# Antibody substitutions against an MmcQ/YjbR family protein

The starting design is an antibody Fv modelled against a largely helical face of an MmcQ/YjbR family DNA-binding protein. Its VH loops meet a mostly polar stretch, while its VL loops cover a more hydrophobic patch alongside.

Target sequence: MSYKWIDEYLLAKKGVEKDFKEEWKWHRYMISGKLFGAILNYKDERPMITLKCEPSFGTMLRENYEEIIEGYYMNKVHWNSVFLDGNVPEDVIKQMIDMSYNLIFDSLTKKVQKSILS

Starting design: VH: EVQLVESGGGLVKPGGSLRLSCAASGFTFSDRMMHWVRQTPEKRLEWVATIATDPYYIYFPDSVKGRFTISRDNAKNSLYLQMNSLRAEDTAVYYCARKFHGGRKGRYNALDVWGQGTTVTVSS VL: DIVMTQTPLSLSVTPGQPASISCKSSQRPKYPLFKGNLNWYLQKPGQSPQLLIYYVSKRFSGVPDRFSGSGSGTDFTLKISRVEAEDVGVYYCMQQMFVQLTFGGGTKVEIK

Here is the predicted structure of the unmutated complex.
Amino acid sequence: MSYKWIDEYLLAKKGVEKDFKEEWKWHRYMISGKLFGAILNYKDERPMITLKCEPSFGTMLRENYEEIIEGYYMNKVHWNSVFLDGNVPEDVIKQMIDMSYNLIFDSLTKKVQKSILS
Amino acid sequence: EVQLVESGGGLVKPGGSLRLSCAASGFTFSDRMMHWVRQTPEKRLEWVATIATDPYYIYFPDSVKGRFTISRDNAKNSLYLQMNSLRAEDTAVYYCARKFHGGRKGRYNALDVWGQGTTVTVSS
Amino acid sequence: DIVMTQTPLSLSVTPGQPASISCKSSQRPKYPLFKGNLNWYLQKPGQSPQLLIYYVSKRFSGVPDRFSGSGSGTDFTLKISRVEAEDVGVYYCMQQMFVQLTFGGGTKVEIK
């Protein structure tokens, strides 16, 4: 499959840890145990990535891209899923990843943030 | 032909309420994000409200938040703006406007169709 | 919050001559996704606004090629290569940040 660039982009962010949740078949990307991204297959067929967004950003994404839906198995106000077999531009996916990382990073204590950046 | 027609404007006293309607035709209304934009007597354009295709997602600037409510009835191809606690500074021509798609791949946030506007005057 | 400053406030132009309108945003978008969401509208006398230019430089359907948009970052320009009588009205820029729509103050274009 052709999602290697997404995995690399996620892992290049500071403090990112990857695991696999066998029960759900999710590849999870976390910062200090907090999820900021998940790669999974919708109904075992269509690959998607699920990411955290500011609510208004998520709304504009869904209005602009049919491939972007409310978060699958996540809080639908803040999480959105992108089907990776469609035509969402790479730079849009990168921006969603960046926002998700920043939202989760900013939710960490100042002590933890400093530890990650050092 | 694509059309938006506003109605419901009028003269109202400060503190009063008014409900504006926007009738849509010539397109699949339920598929489009819609906005209210007003034009002041000084000819400034100001964003007032937004409603997504999923009507749960609505947004307002701080100047009207808590006083105005936006809604849509997709079965009637209609957009509404409920305005409460009106103030003199709400005096304006109110337009409904549609988010532009630019075709299937043109995912742009411009406003491609505007109605003719309906005038709201808030005066003692 | 975002302020869009348009200059000049008005233009009086001899027919056939060029016109140029500037729009400056007080903030650069944090996420580049929105940096192309700069649009221009024309409101002709007695009419509602109509879309002229979207995505900085793309002409809306039916807009003559004498209109061109350009710019990046916080600085944007609308140019009319040869002003015609039908071009009179008030021009507005608009930038969108997330769901927030912010309009410039308008530039009135008149014929001398």

VH gathers around target T59, E63, N64 and E70, and VL around target F57, Q95 and M99. Both reach target M60. Numbering is sequential along each chain, and binder residues always carry VH or VL. All structures and binding effects here come from computed predictions of the complex, not from measurement.

## CDR-H1 and CDR-L1 at the central helix

VH M33 rests against target M60 and E63. Is VH M33→I better, worse or the same as the starting design?

Far worse, by prediction. The variant cannot be placed reliably on the target, so its contacts are unknown. Isoleucine branches close to the backbone and may fit poorly where the longer, flexible methionine lies.

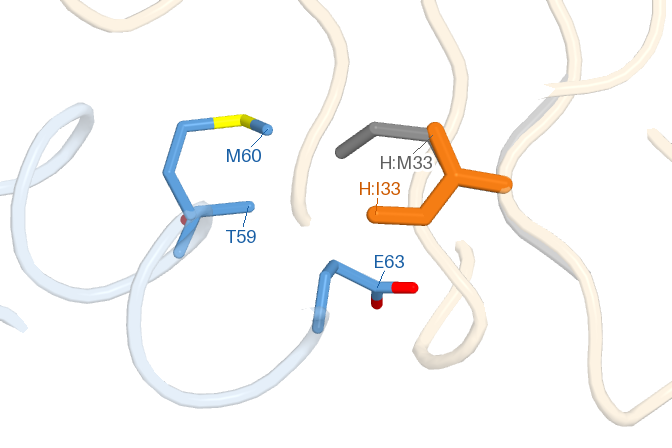
VH M33→I is overlaid on the earlier pose near target T59, M60 and E63, with the old side chain gray, the new one orange and target residues blue. Here and below, any dashes link polar atoms that lie close in one sampled model; the text follows the consensus of the predictions, so the two can differ.

VL L33 leans on target F57, and its backbone hydrogen-bonds to target Q95. Is there any binding benefit from VL L33→E?

None: it is a large predicted liability. Again no dependable pose emerges. A plausible cause is the cost of burying a carboxylate against a hydrophobic surface.

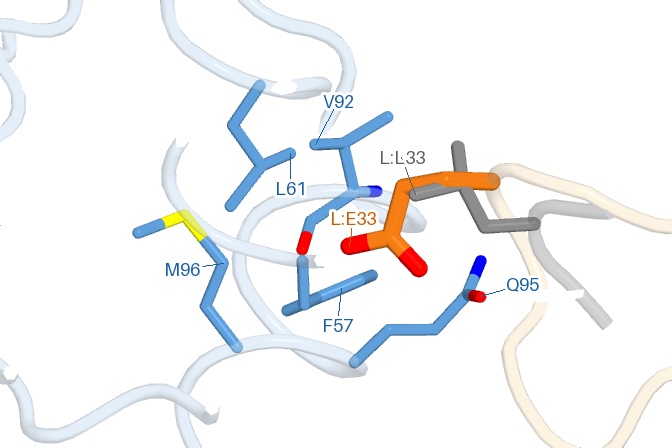
VL L33→E is overlaid on the earlier pose near target F57, L61, V92, Q95 and M96.

## The CDR3 loops

VH G102 has no stable contact with the target. Does VH G102→E affect binding?

It seems to: predicted binding improves, and this variant becomes the running best. The glutamate makes no lasting contact either, but VH K105 now hydrogen-bonds to the backbone of target R62 and lies against target E66. The effect may be indirect, through the shape of the loop.

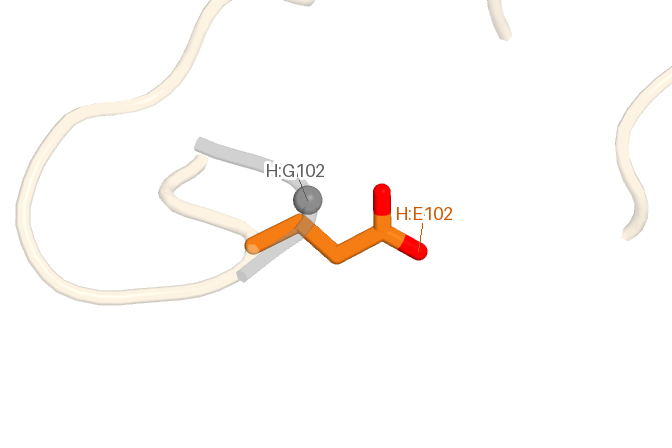
VH G102→E is shown with no target residue near enough to draw.

VL V99 sits against target S56 and M60. Should VL V99→N bind worse than the running best?

Yes, it is predicted to bind far worse. Asparagine only grazes those two residues. Its polar amide is probably a poor replacement for valine's methyl groups beside a methionine.

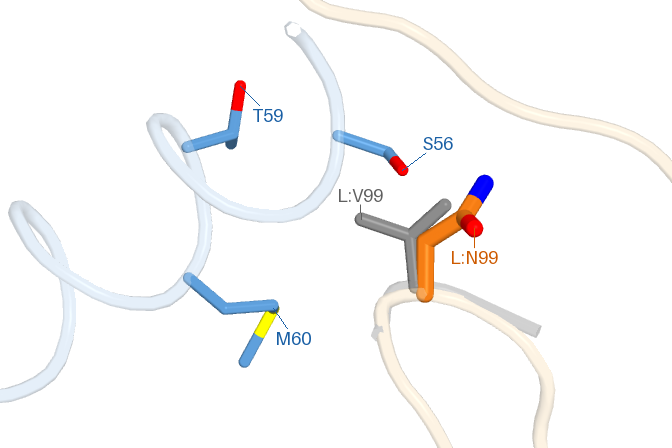
VL V99→N appears beside target S56, T59 and M60.

## CDR-H2 between target S56 and E70

VH Y56 only brushes target V77. Does binding drop with VH Y56→R?

No, it climbs in the prediction, and the substitution is kept. Arginine forms a salt bridge with target E70. Its positive charge may also ease the repulsion between that glutamate and nearby VH D54.

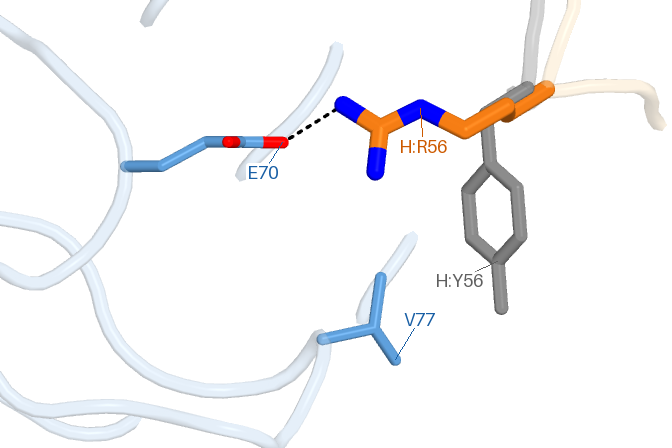
VH Y56→R appears with target E70 and V77.

VH Y59 covers target S56 and T59, hydrogen-bonding to the latter and to the backbone of target P55. How does VH Y59→E compare with the running best?

It is predicted to be worse. Glutamate keeps only a glancing contact with target S56, and among other shifts, VH Y57 loses its hydrogen bond to target E70. The tyrosine likely supplies a breadth and reach that glutamate lacks.

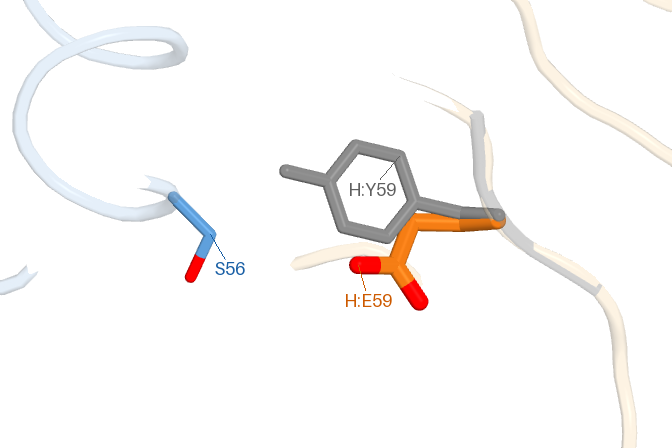
VH Y59→E is shown by target S56, with the old binder overlaid on the new pose.

## The flanks at target Q95 and N64

VL P32 touches only target Q95. Does VL P32→V bring any benefit?

Yes, a predicted one, and it carries forward. Valine contacts target D91, V92 and Q95. The backbones of VL V32 and VL K30 now hydrogen-bond to target Q95, replacing the bond from VL L33. Removing proline frees a backbone NH and may let the loop settle more closely.

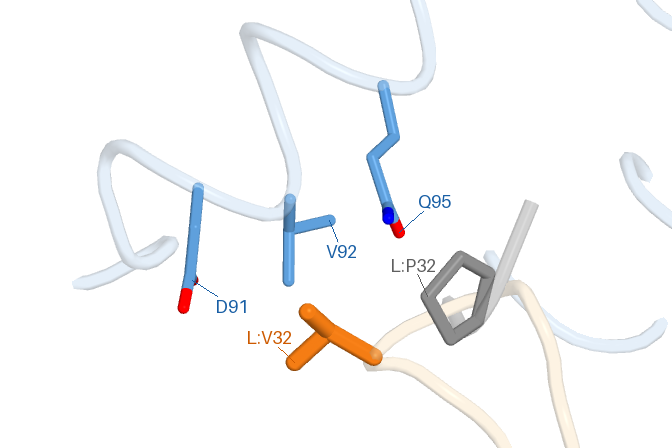
VL P32→V appears with target D91, V92 and Q95.

VH G106 lies just within reach of target E63 and N64. Does VH G106→R change how the antibody binds?

It appears to: modelled binding improves, and the substitution joins the running best. Arginine hydrogen-bonds to the backbones of target R62 and Y65 and lies along target N64 and E66, while its own backbone bonds to target N64. VH R107 gains hydrogen bonds too, though VH K99 and VH K105 each lose one. A long hydrogen-bond donor probably suits the exposed carbonyls at the end of this helix.

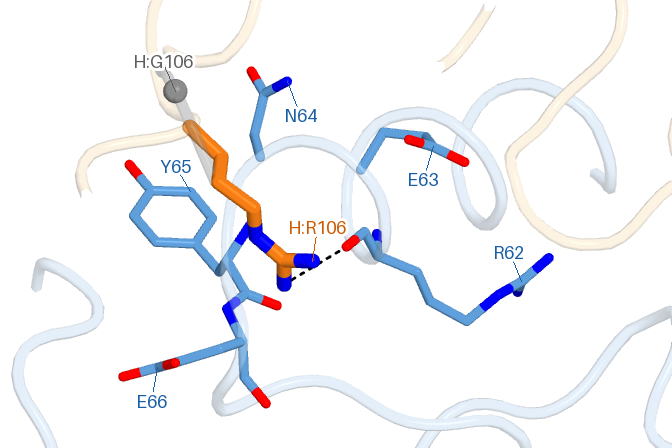
VH G106→R appears along target R62, E63, N64, Y65 and E66.

## The light chain around target F57

VL F98 rests on target F57. Should VL F98→Y be expected to weaken binding?

No, predicted binding is about the same, and phenylalanine stays. Tyrosine keeps that contact and adds target S56, while VL K30 loses its backbone bond to target Q95. The shared aromatic ring may be what counts, with no net gain from the hydroxyl.

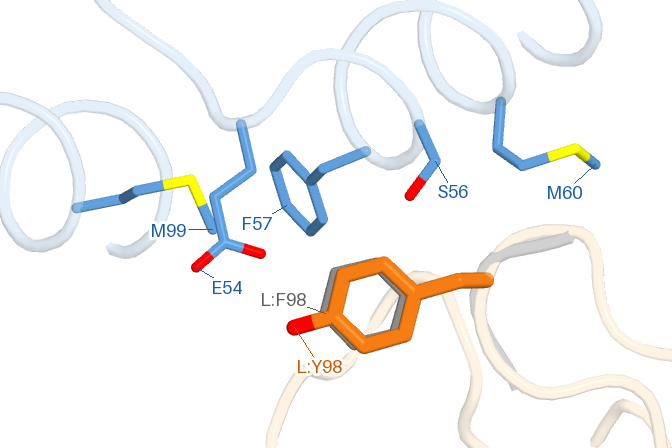
VL F98→Y appears among target E54, S56, F57, M60 and M99.

By this round, VL L33 nestles among target F57, M60, L61, N64 and Y65. Does binding fall with VL L33→W?

Yes, the prediction is that it falls. Tryptophan keeps target F57 and L61 but trades the others for target V92 and Q95, and VH R107 loses its bond to target N64. Taken with the glutamate result, this suggests a site that favors a hydrophobic side chain of moderate size.

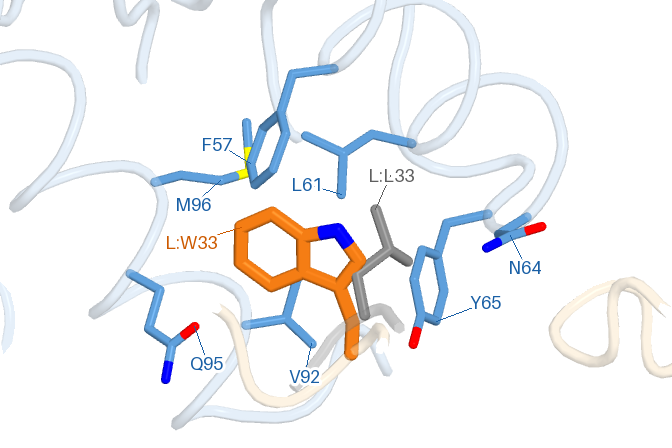
VL L33→W appears among target F57, L61, N64, Y65, V92, Q95 and M96.

## Across CDR-H2 and CDR-L1

VH Y57 lies against target R62 and E70 and hydrogen-bonds to the latter. Is VH Y57→E better, worse or the same as the running best?

About the same, as computed, so tyrosine remains. Glutamate forms a salt bridge with target R62 and touches and hydrogen-bonds to target T59, but it also brings a negative charge near target E70. The gains and costs may roughly cancel.

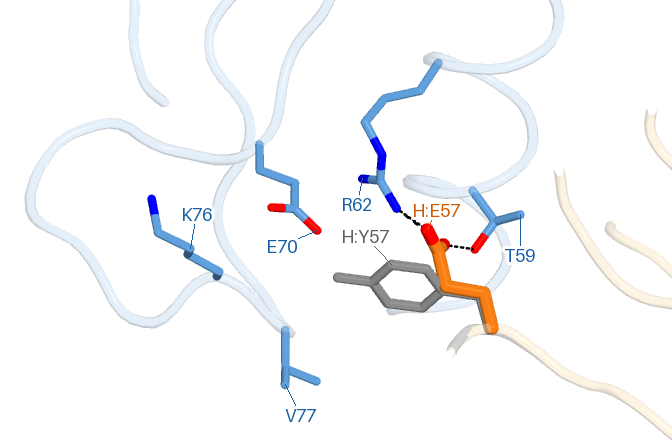
VH Y57→E appears with target T59, R62, E70, K76 and V77.

VL Y31 spans target F57, Q95 and M99. Is anything gained from VL Y31→R?

No, it is predicted to be a severe liability. Arginine finds no stable contact, and across the interface VH Y57 and VH R106 lose contacts too. The ring probably helps seat the whole Fv on this largely nonpolar patch, which a flexible, charged side chain would do poorly.

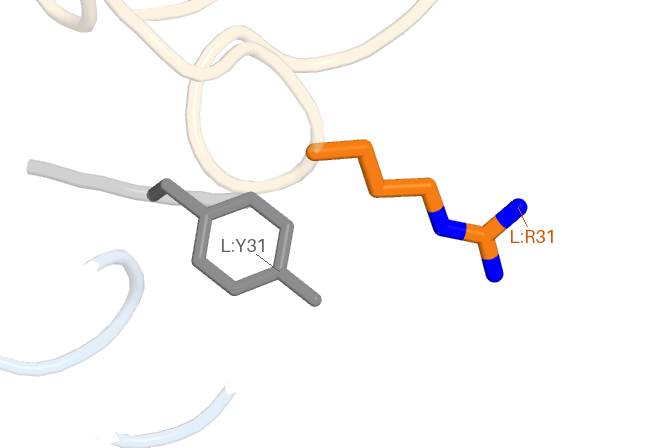
VL Y31→R is shown with the old binder overlaid on the new pose and no target residue near enough to draw.

VH Y59 still contacts target S56 and T59, with a hydrogen bond to the threonine. Does VH Y59→G make a difference?

It seems to: predicted binding weakens sharply. Glycine has no lasting contact, and VH Y57 shifts from target R62 and E70 toward target T59. Both replacements tried here remove the ring and disturb this neighbor, suggesting that the tyrosine also helps position CDR-H2.

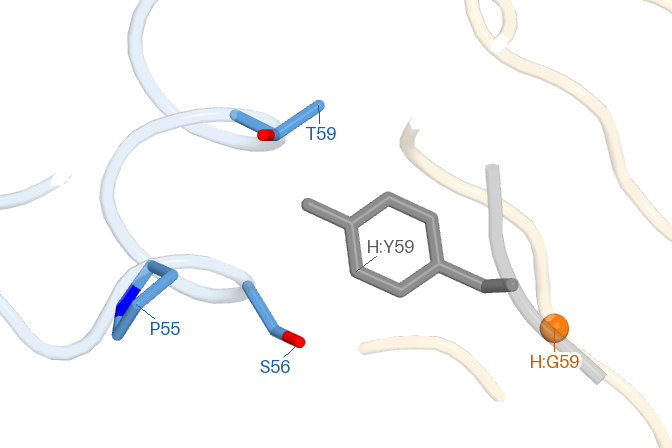
VH Y59→G appears with target P55, S56 and T59.

VH R56 holds its salt bridge with target E70. Should VH R56→Y, a return to the starting residue, bind worse than the running best?

Yes, it is expected to, so arginine stays. Tyrosine makes no stable contact, and VH R106 and VH R107 lose hydrogen bonds around target N64 and Y65. This agrees with the earlier round at this position and supports a role for the charge pair.

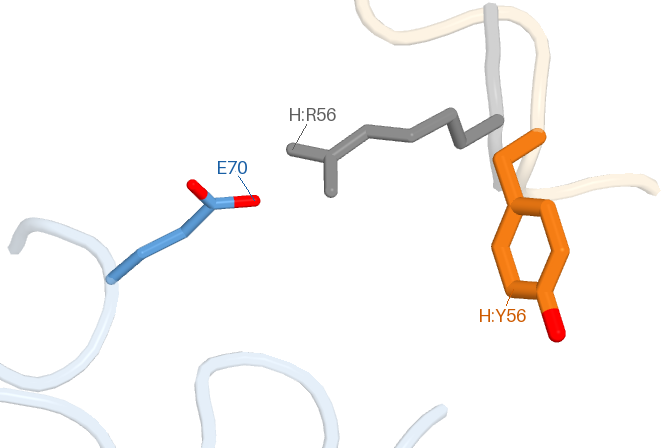
VH R56→Y appears beside target E70.

## The whole interface

The best-ranked design of the series carries VH Y56→R + VH G102→E + VH G106→R + VL P32→V. It is predicted to bind far better than the starting design, and its interface is modelled with confidence.

Final design: VH: EVQLVESGGGLVKPGGSLRLSCAASGFTFSDRMMHWVRQTPEKRLEWVATIATDPRYIYFPDSVKGRFTISRDNAKNSLYLQMNSLRAEDTAVYYCARKFHEGRKRRYNALDVWGQGTTVTVSS VL: DIVMTQTPLSLSVTPGQPASISCKSSQRPKYVLFKGNLNWYLQKPGQSPQLLIYYVSKRFSGVPDRFSGSGSGTDFTLKISRVEAEDVGVYYCMQQMFVQLTFGGGTKVEIK

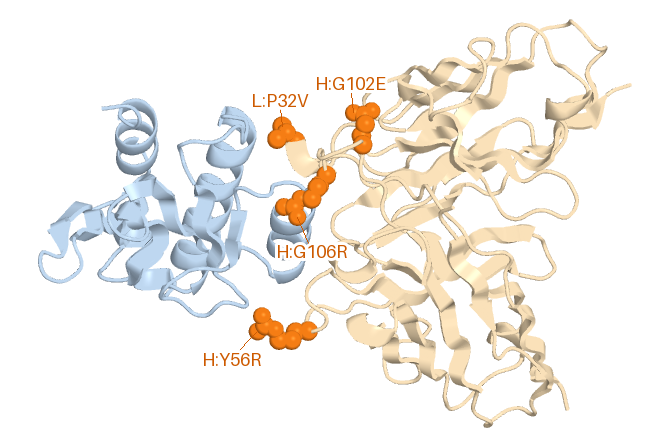
The final complex is shown with the target pale blue, the binder pale orange and the side chains that differ from the start as orange spheres.

What does this target want from a binder?

Around target F57, M60 and M99, the predictions favor well-fitted hydrophobic side chains: an aromatic ring at VL 31, leucine at VL 33, valine at VL 99 and methionine at VH 33. Phenylalanine and tyrosine do about equally well at VL 98. At VL 32, valine is favored over proline, with the loop backbone bonding to target Q95.

On the polar side, they favor tyrosine at VH 59 against target S56 and T59, arginine at VH 56 to pair with target E70, and arginine at VH 106 to reach the backbone at the helix end. VH 57 accepts tyrosine or glutamate. Glutamate is preferred to glycine at VH 102, although no direct contact explains why.

The predictions argue against glutamate or bulky tryptophan at VL 33, arginine at VL 31, a polar amide at VL 99, isoleucine at VH 33, and giving up the ring at VH 59.